# Minibinder design against a Methanobacterium GyrI-like protein

The target is a GyrI-like small molecule binding domain-containing protein from Methanobacterium.

Target sequence: MSIEIGNRVFDGPHLLKDWDPLNFPSIYAILMKPDPKNEPESYQLLYICESSEFSELESGLDHPQYEYWFKEAGFKSNVYIGAHVMPNSTFEDRKLLKNALISMYEPVCNSQSNAP

Starting binder: SRLERQKADPVGREESVLKIAPPVYKEYLRAKRRWDAGDRSGEVAQRIRDLDAEQQRLLDEYAVIYAELQAVQEAMARAAQ

Co-folded model of the target and the binder:
């Protein structure tokens, strides 16, 4: 299962509560469904990050920004993650792509939690 | 169909790697934490090295699958023209 974001293929979306980090260089997209009852295939992009943000974490729910994603999504089973693994990329490659996607979509949680 | 089977083969292999990698990373983190907490035995050191090597092997395998998925998508795009 995949979703296209910025002409890049992301694996998922997966429920974040059912997804655990892996040590692959990646860009992650955090998503929600604005209308899960009536439009269950429609997603909204909440956050874009580079895979080092999940370093040292055993669960996707342990991410420091999770409370902001949850606040936008409304409930735990409405927070999703898509993964674009970039197996030959450097941190700088991923940072450039991350910033390009943030500029393109202006995800609400990046503008509020643009840490660091 | 043949196209569905071709797509499922690399997709299925990708799914397998993505299912295996998180538990391997989790075990790696736990071994590293044991080391940091003072368990400096040869067993823990070897466990860390083995898990690090396994993570690299999985990433190398993923890179091969990734290239195959790109080739399948390009072939499907050409066939749709």
């Amino acid at each position: 299962m995949s979703i296209e974001i910025g002409n890049r293929v992301f694996d998922g979306p997966h429920l974040l509560k059912d997804w655990d980090p892996l040590n692959f260089p990646s860009i992650y997209a955090i998503l929600m469904k604005p209308d899960p009852k009536n439009e269950p295939e429609s997603y909204q992009l909440l956050y874009i990050c580079e895979s080092s943000e999940f370093s040292e974490l055993e669960s996707g729910l342990d991410h420091p920004q999770y409370e902001y994603w949850f606040k936008e999504a409304g409930f735990k089973s409405n927070v999703y993650i898509g993964a674009h693994v970039m197996p030959n990329s450097t941190f700088e490659d991923r940072k450039l792509l991350k910033n390009a996607l943030i500029s393109m979509y202006e995800p609400v949680c990046n503008s509020q939690s643009n840490a660091p | 169909s043949r196209l569905e089977r071709q797509k499922a083969d690399p997709v299925g292999r990708e799914e397998s790697v993505l299912k295996i990698a998180p538990p391997v990373y989790k075990e790696y983190l736990r071994a590293k934490r044991r080391w940091d907490a003072g368990d400096r035995s040869g067993e823990v050191a070897q466990r860390i090295r083995d898990l690090d090597a396994e993570q690299q092997r999985l990433l190398d395998e993923y890179a091969v699958i990734y290239a195959e998925l790109q080739a399948v998508q390009e072939a499907m795009a050409r066939a749709a023209q």

All structures and binding outcomes here are computed predictions, not measurements.

## Around target Phe24

What does p.Ala21Asp + p.Leu29Gly + p.Tyr62His do to the starting binder?

Computed binding drops sharply, with no reliable pose. Binder Ala21 and Tyr62 originally touch target Phe24, and binder Leu29 meets target Glu56. Placing a charge beside an aromatic ring probably costs packing, and glycine may loosen the helix.

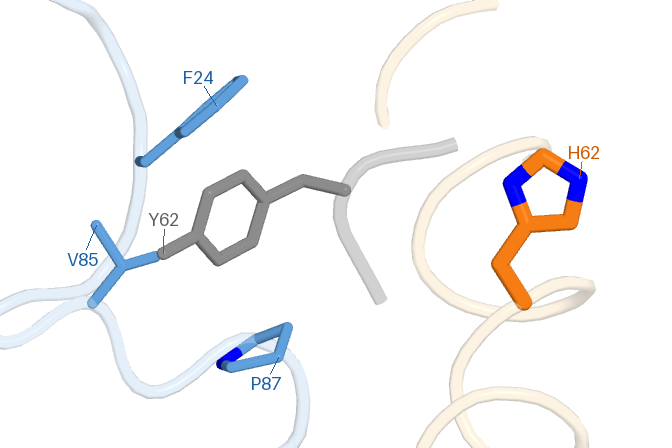
p.Tyr62His overlaid on the earlier pose near target Phe24, Val85 and Pro87, with the old side chain gray, the new orange and target residues blue. Here and below, any dashes link polar atoms that lie close in one sampled model; the text follows the consensus of the predictions, so the two can differ.

How does p.Leu18Gly + p.Ala21Lys + p.Tyr25Gln compare with the start?

Predicted affinity is far lower, and the binder's placement becomes uncertain. Binder Leu18 and Ala21 originally cover target Phe24, while binder Tyr25 lies along target Pro21, Leu22 and Asn23 and hydrogen-bonds to the target's Glu56 backbone. The replacements plausibly offer too little nonpolar surface.

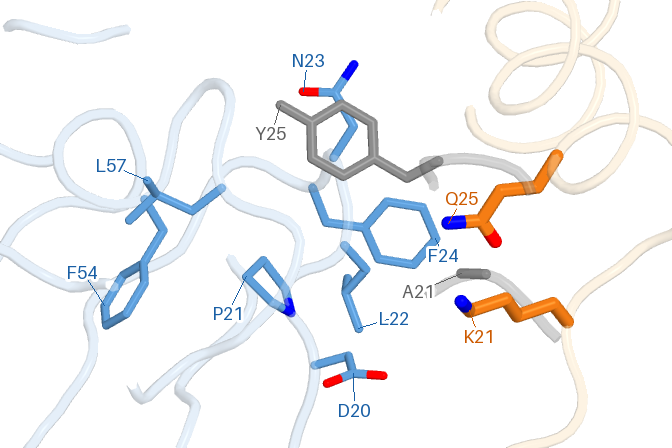
p.Tyr25Gln + p.Ala21Lys overlaid on the earlier pose near target Pro21, Leu22, Asn23 and Phe24.

What follows from p.Glu14His + p.Lys26Ser + p.Tyr62Trp?

The modelled interface deteriorates badly, leaving no dependable pose. Serine cannot reproduce binder Lys26's salt bridge to target Asp20, and tryptophan may crowd target Phe24, Val85 and Pro87. Binder Glu14 has no stable contact to lose.

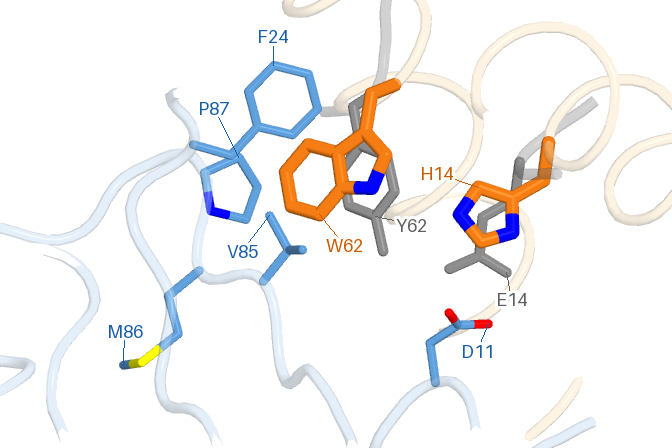
p.Tyr62Trp + p.Glu14His overlaid on the earlier pose near target Asp11, Phe24, Val85 and Pro87.

## The binder's second helix

What is the effect of p.Asp52Gly + p.Asp60Asn?

Computed binding goes up, and this design becomes the current lead. Neither position steadily touches the target before or after, so contacts do not explain the gain. Shedding negative charge may suit this acidic site.

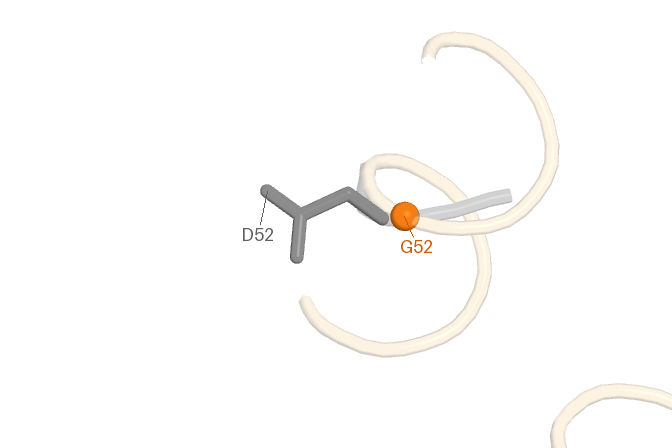
p.Asp52Gly, with no target residue near enough to draw.

## The target's acidic and nonpolar loops

With both mutations carried forward, how does p.Lys26Ser + p.Leu29Arg + p.Arg33Trp fare?

It is predicted to weaken binding greatly. Binder Arg29 gains hydrogen bonds to the backbone of target Glu56 and Leu57. However, binder positions 26, 32 and 33 lose salt bridges to target Asp20, Glu56 and Glu58, respectively, which probably outweighs that gain.

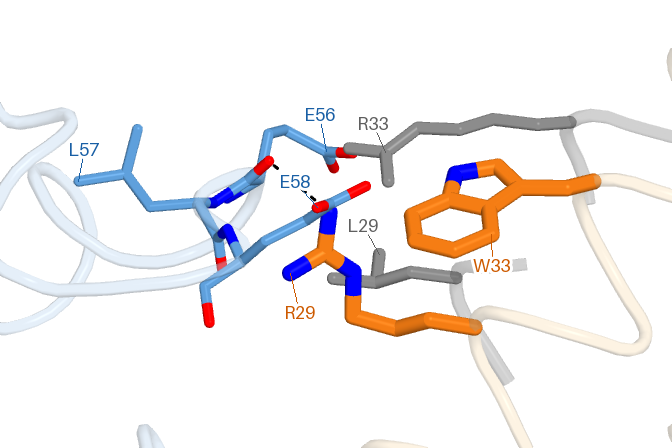
p.Leu29Arg + p.Arg33Trp beside target Glu56, Leu57 and Glu58.

What happens with p.Pro22Ala + p.Glu54Thr + p.Tyr62Phe?

Predicted affinity is much lower, and no trustworthy pose emerges. In the current lead, binder Pro22 touches target Asp20 and Leu22, while binder Glu54 has no steady partner. Losing the proline ring or binder Tyr62's hydroxyl could matter, but their effects are not separated.

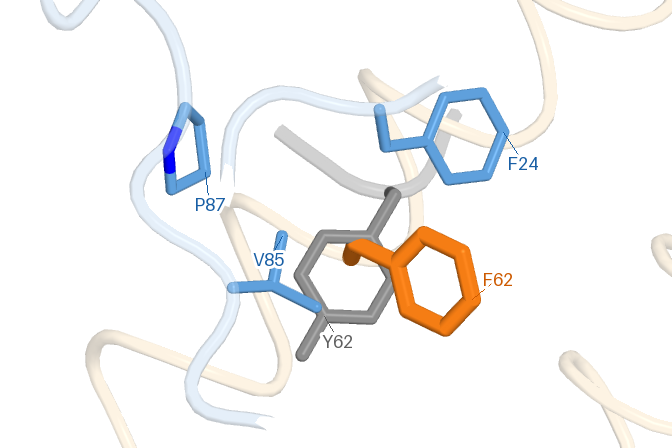
p.Tyr62Phe near target Phe24, Val85 and Pro87.

How does the interface respond to p.Leu29Lys + p.Arg33Lys + p.Leu59Arg?

Computed binding falls steeply. Binder Lys29 and Arg59 find hydrogen bonds to the target backbone, but binder Lys33 only grazes target Glu58, where arginine forms a salt bridge. Binder position 59 also loses target Pro25 and Pro87. Positive charge apparently needs the proper reach and placement.

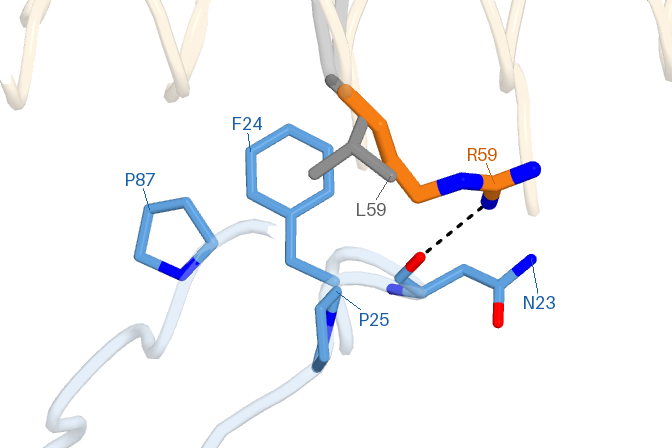
p.Leu59Arg beside target Asn23, Phe24, Pro25 and Pro87.

What does p.Pro22Ala + p.Asp36Lys do?

The pair is predicted to weaken binding. Binder Ala22 keeps target Asp20 but loses target Leu22, and binder Lys36 finds no lasting partner. The lost nonpolar contact may contribute, although binder Arg33 gains packing against target Glu58.

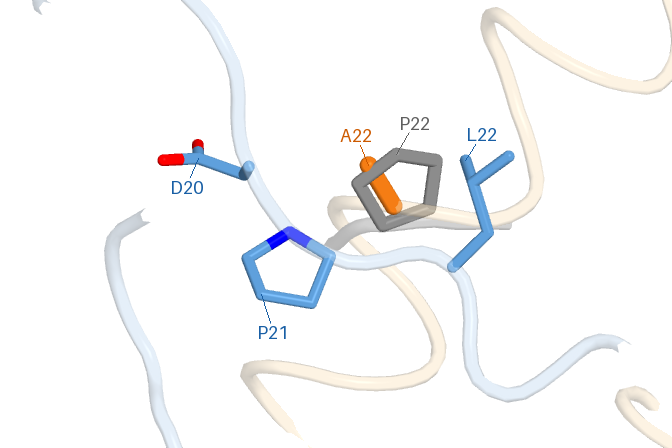
p.Pro22Ala beside target Asp20, Pro21 and Leu22.

Where does p.Leu29Arg + p.Arg30Tyr + p.Tyr62Phe leave the design?

The modelled interface deteriorates greatly. Binder position 30 gives up its salt bridge to target Glu58, binder Lys32 loses its bridge to target Glu56, and binder Arg29 hardly reaches that loop. Binder Phe62 retains target Val85 and Pro87 but not Phe24. Both charge pairing and packing seem to suffer.

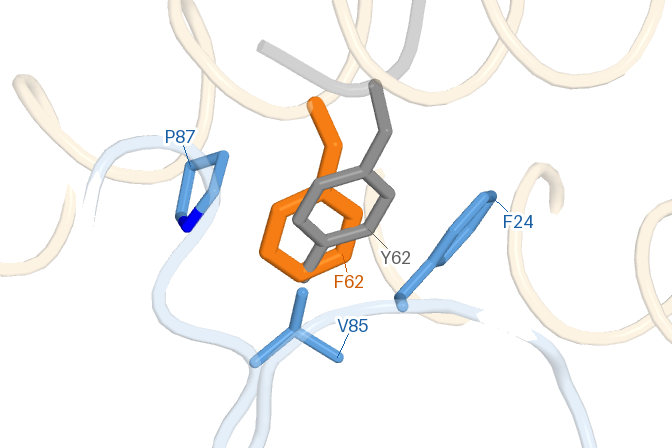
p.Tyr62Phe with target Phe24, Val85 and Pro87.

## The rim and center of the interface

What comes of p.Glu14Gln + p.Gln56Arg?

Predicted affinity is essentially unchanged, so the current lead stays. Neither position holds a target contact in either form. Making the binder more positive is evidently not sufficient.

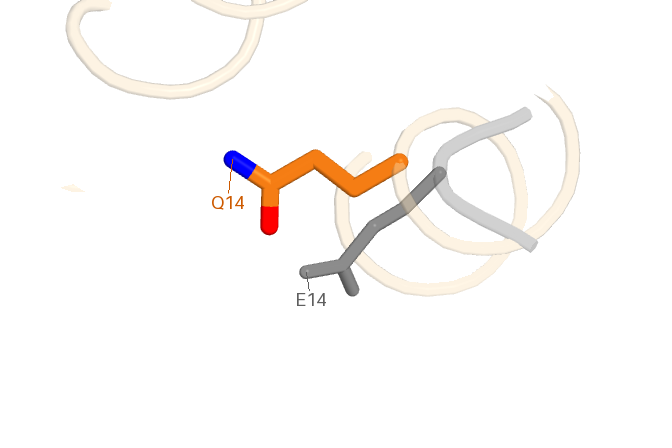
p.Glu14Gln, with no target residue close enough to show.

How does p.Leu18Asn + p.Arg33Asn + p.Leu59Trp perform?

Computed binding goes far down, without a credible pose. In the current lead, binder Leu18 touches target Asp11, and binder Arg33 pairs with target Glu58. Asparagine supplies neither leucine's nonpolar surface nor arginine's charge, while tryptophan may be too bulky against target Phe24, Pro25 and Pro87.

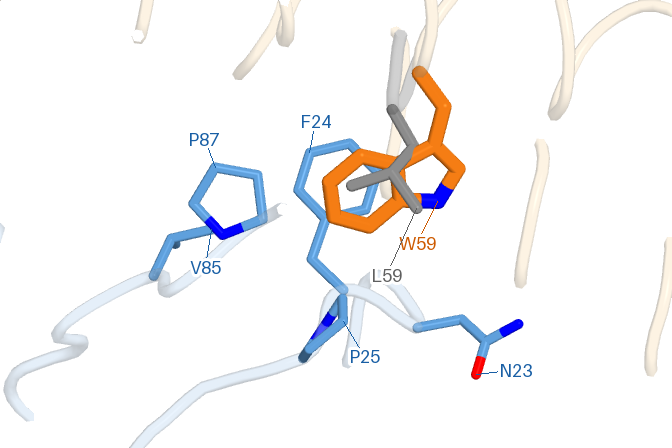
p.Leu59Trp overlaid on the earlier pose near target Phe24, Pro25 and Pro87.

What results from p.Pro10Leu + p.Pro22Ala + p.Asp36Lys?

Predicted affinity is much higher, and all three mutations join the current lead. Binder Lys36 and Lys7 form salt bridges to target Glu56 and Glu4, respectively, and binder Glu15 hydrogen-bonds to the target's Met1 backbone. Some packing is lost, including that of binder position 22 on target Leu22.

Only p.Pro10Leu separates this design from the earlier p.Pro22Ala + p.Asp36Lys, so it makes the difference in this background. Binder Leu10 has no steady target contact itself. Removing proline may regularize the first helix and position its neighbors.

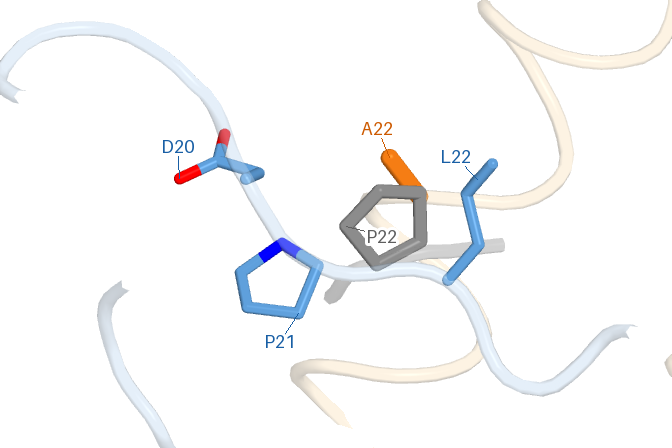
p.Pro22Ala with target Asp20, Pro21 and Leu22.

## The target's N-terminal segment and neighboring loops

Built on this new lead, how does p.Leu18Lys + p.Leu59Pro fare?

Computed binding goes down. Binder Leu18 now spans target Asp11, Leu22, Phe24 and Val85, of which lysine keeps only Leu22. Binder Pro59 loses target Pro25 and Pro87 and may distort its helix. The polar links to target Met1 and Glu4 also disappear.

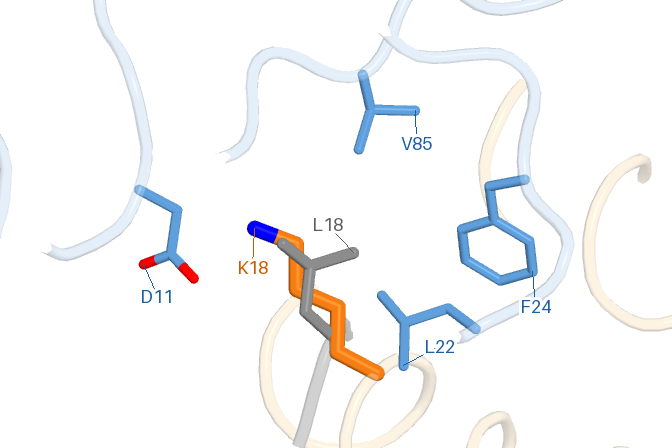
p.Leu18Lys beside target Asp11, Leu22, Phe24 and Val85.

What does p.Lys7Phe + p.Leu10Ala + p.Lys36Asp change?

The modelled interface deteriorates markedly. Binder Phe7 rests against target Val9, but the replaced lysines' salt bridges to target Glu4 and Glu56 vanish, probably a poor trade. Binder Ala10, like leucine, makes no stable contact, and its contribution is unclear.

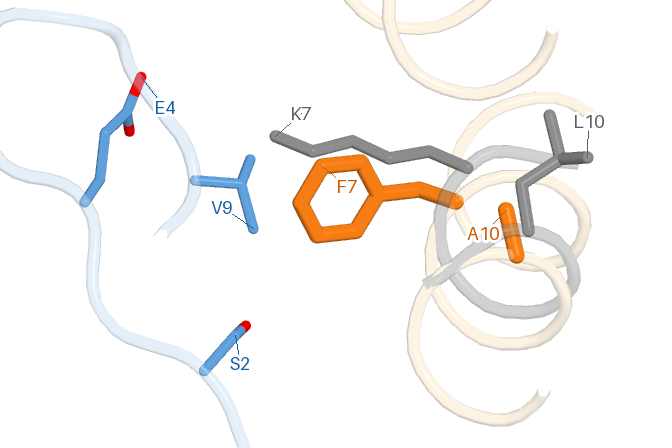
p.Lys7Phe + p.Leu10Ala near target Ser2, Glu4 and Val9.

What is the outcome of p.Glu15Met + p.Leu29Asp + p.Gln73Tyr?

These mutations are predicted to weaken binding severely, leaving the pose unresolved. Binder Asp29 would face target Glu56 and Glu58, inviting repulsion. Methionine cannot replace binder Glu15's hydrogen bond to target Met1. Binder Gln73 only skims target Asn7 and Val9, so tyrosine's effect is hard to judge.

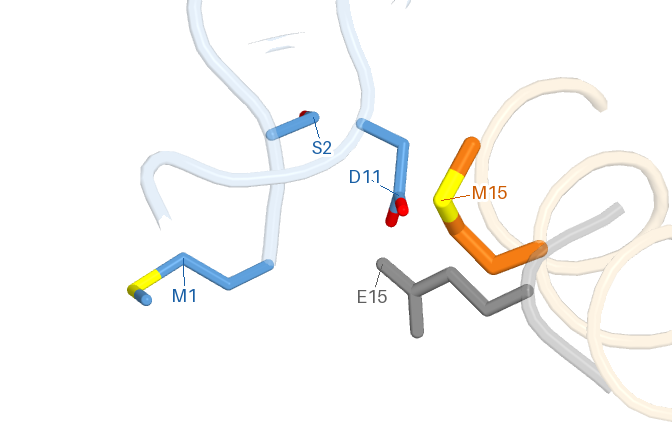
p.Glu15Met near target Met1, Ser2 and Asp11.

How does p.Glu15Asp + p.Gln55Glu compare?

Predicted affinity is lower. Binder Asp15, probably too short, loses target Met1 while remaining near the like charge of target Asp11. Binder Glu55 keeps the hydrogen bond to target Asn23 and adds packing there, but brings more negative charge toward an acidic target.

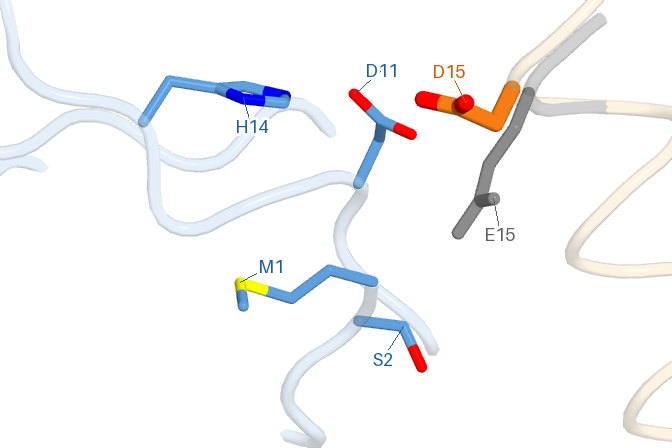
p.Glu15Asp near target Met1, Ser2, Asp11 and His14.

What happens with p.Ala21Ile + p.Tyr66Leu?

Computed binding drops substantially. Binder Ile21 touches target Leu22 as well as Phe24, and binder Leu66 still meets target Pro87, yet the polar links to target Met1 and Glu4 are lost. Altered side-chain shapes may shift the binder, adding local packing at the expense of distant contacts.

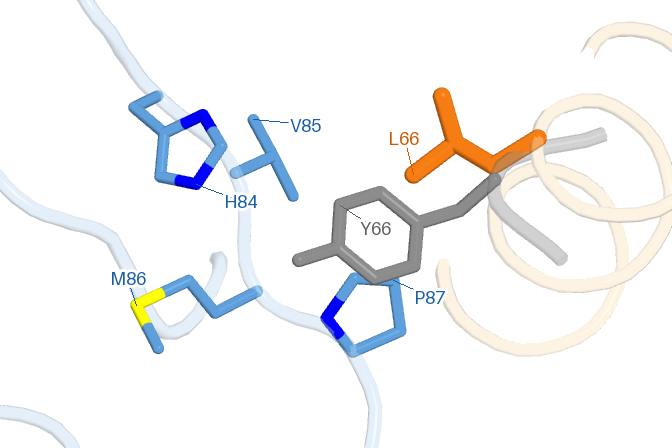
p.Tyr66Leu beside target His84, Val85, Met86 and Pro87.

## The whole interface

The best design carries p.Pro10Leu + p.Pro22Ala + p.Asp36Lys + p.Asp52Gly + p.Asp60Asn, with predicted affinity far above the start.

Final binder: SRLERQKADLVGREESVLKIAAPVYKEYLRAKRRWKAGDRSGEVAQRIRDLGAEQQRLLNEYAVIYAELQAVQEAMARAAQ

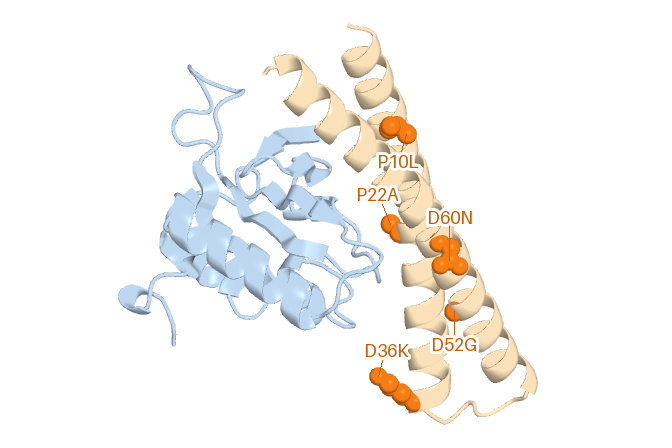
The final complex, with the target pale blue, the binder pale orange and side chains that differ from the start as orange spheres.

The predictions favor a fitted nonpolar center. Binder Leu18, Ala21 and Leu59 surround target Phe24, binder Tyr62, Ala63 and Tyr66 cover target Pro87, and binder Tyr25 lies along target Pro21 to Asn23.

Around that center, they favor long basic side chains facing the target's acids: binder Lys7 for target Glu4, Lys26 for Asp20, Lys32 and Lys36 for Glu56, and Arg33 for Glu58. Binder Glu15 and Gln55 supply hydrogen bonds to target Met1 and Asn23, and leucine is preferred over proline at binder position 10.

Although grouped mutations obscure individual effects, the predictions argue against adding charge or bulk around target Phe24, replacing binder Leu29 with a charged residue, shortening binder Glu15, and trading salt bridges for aromatic packing.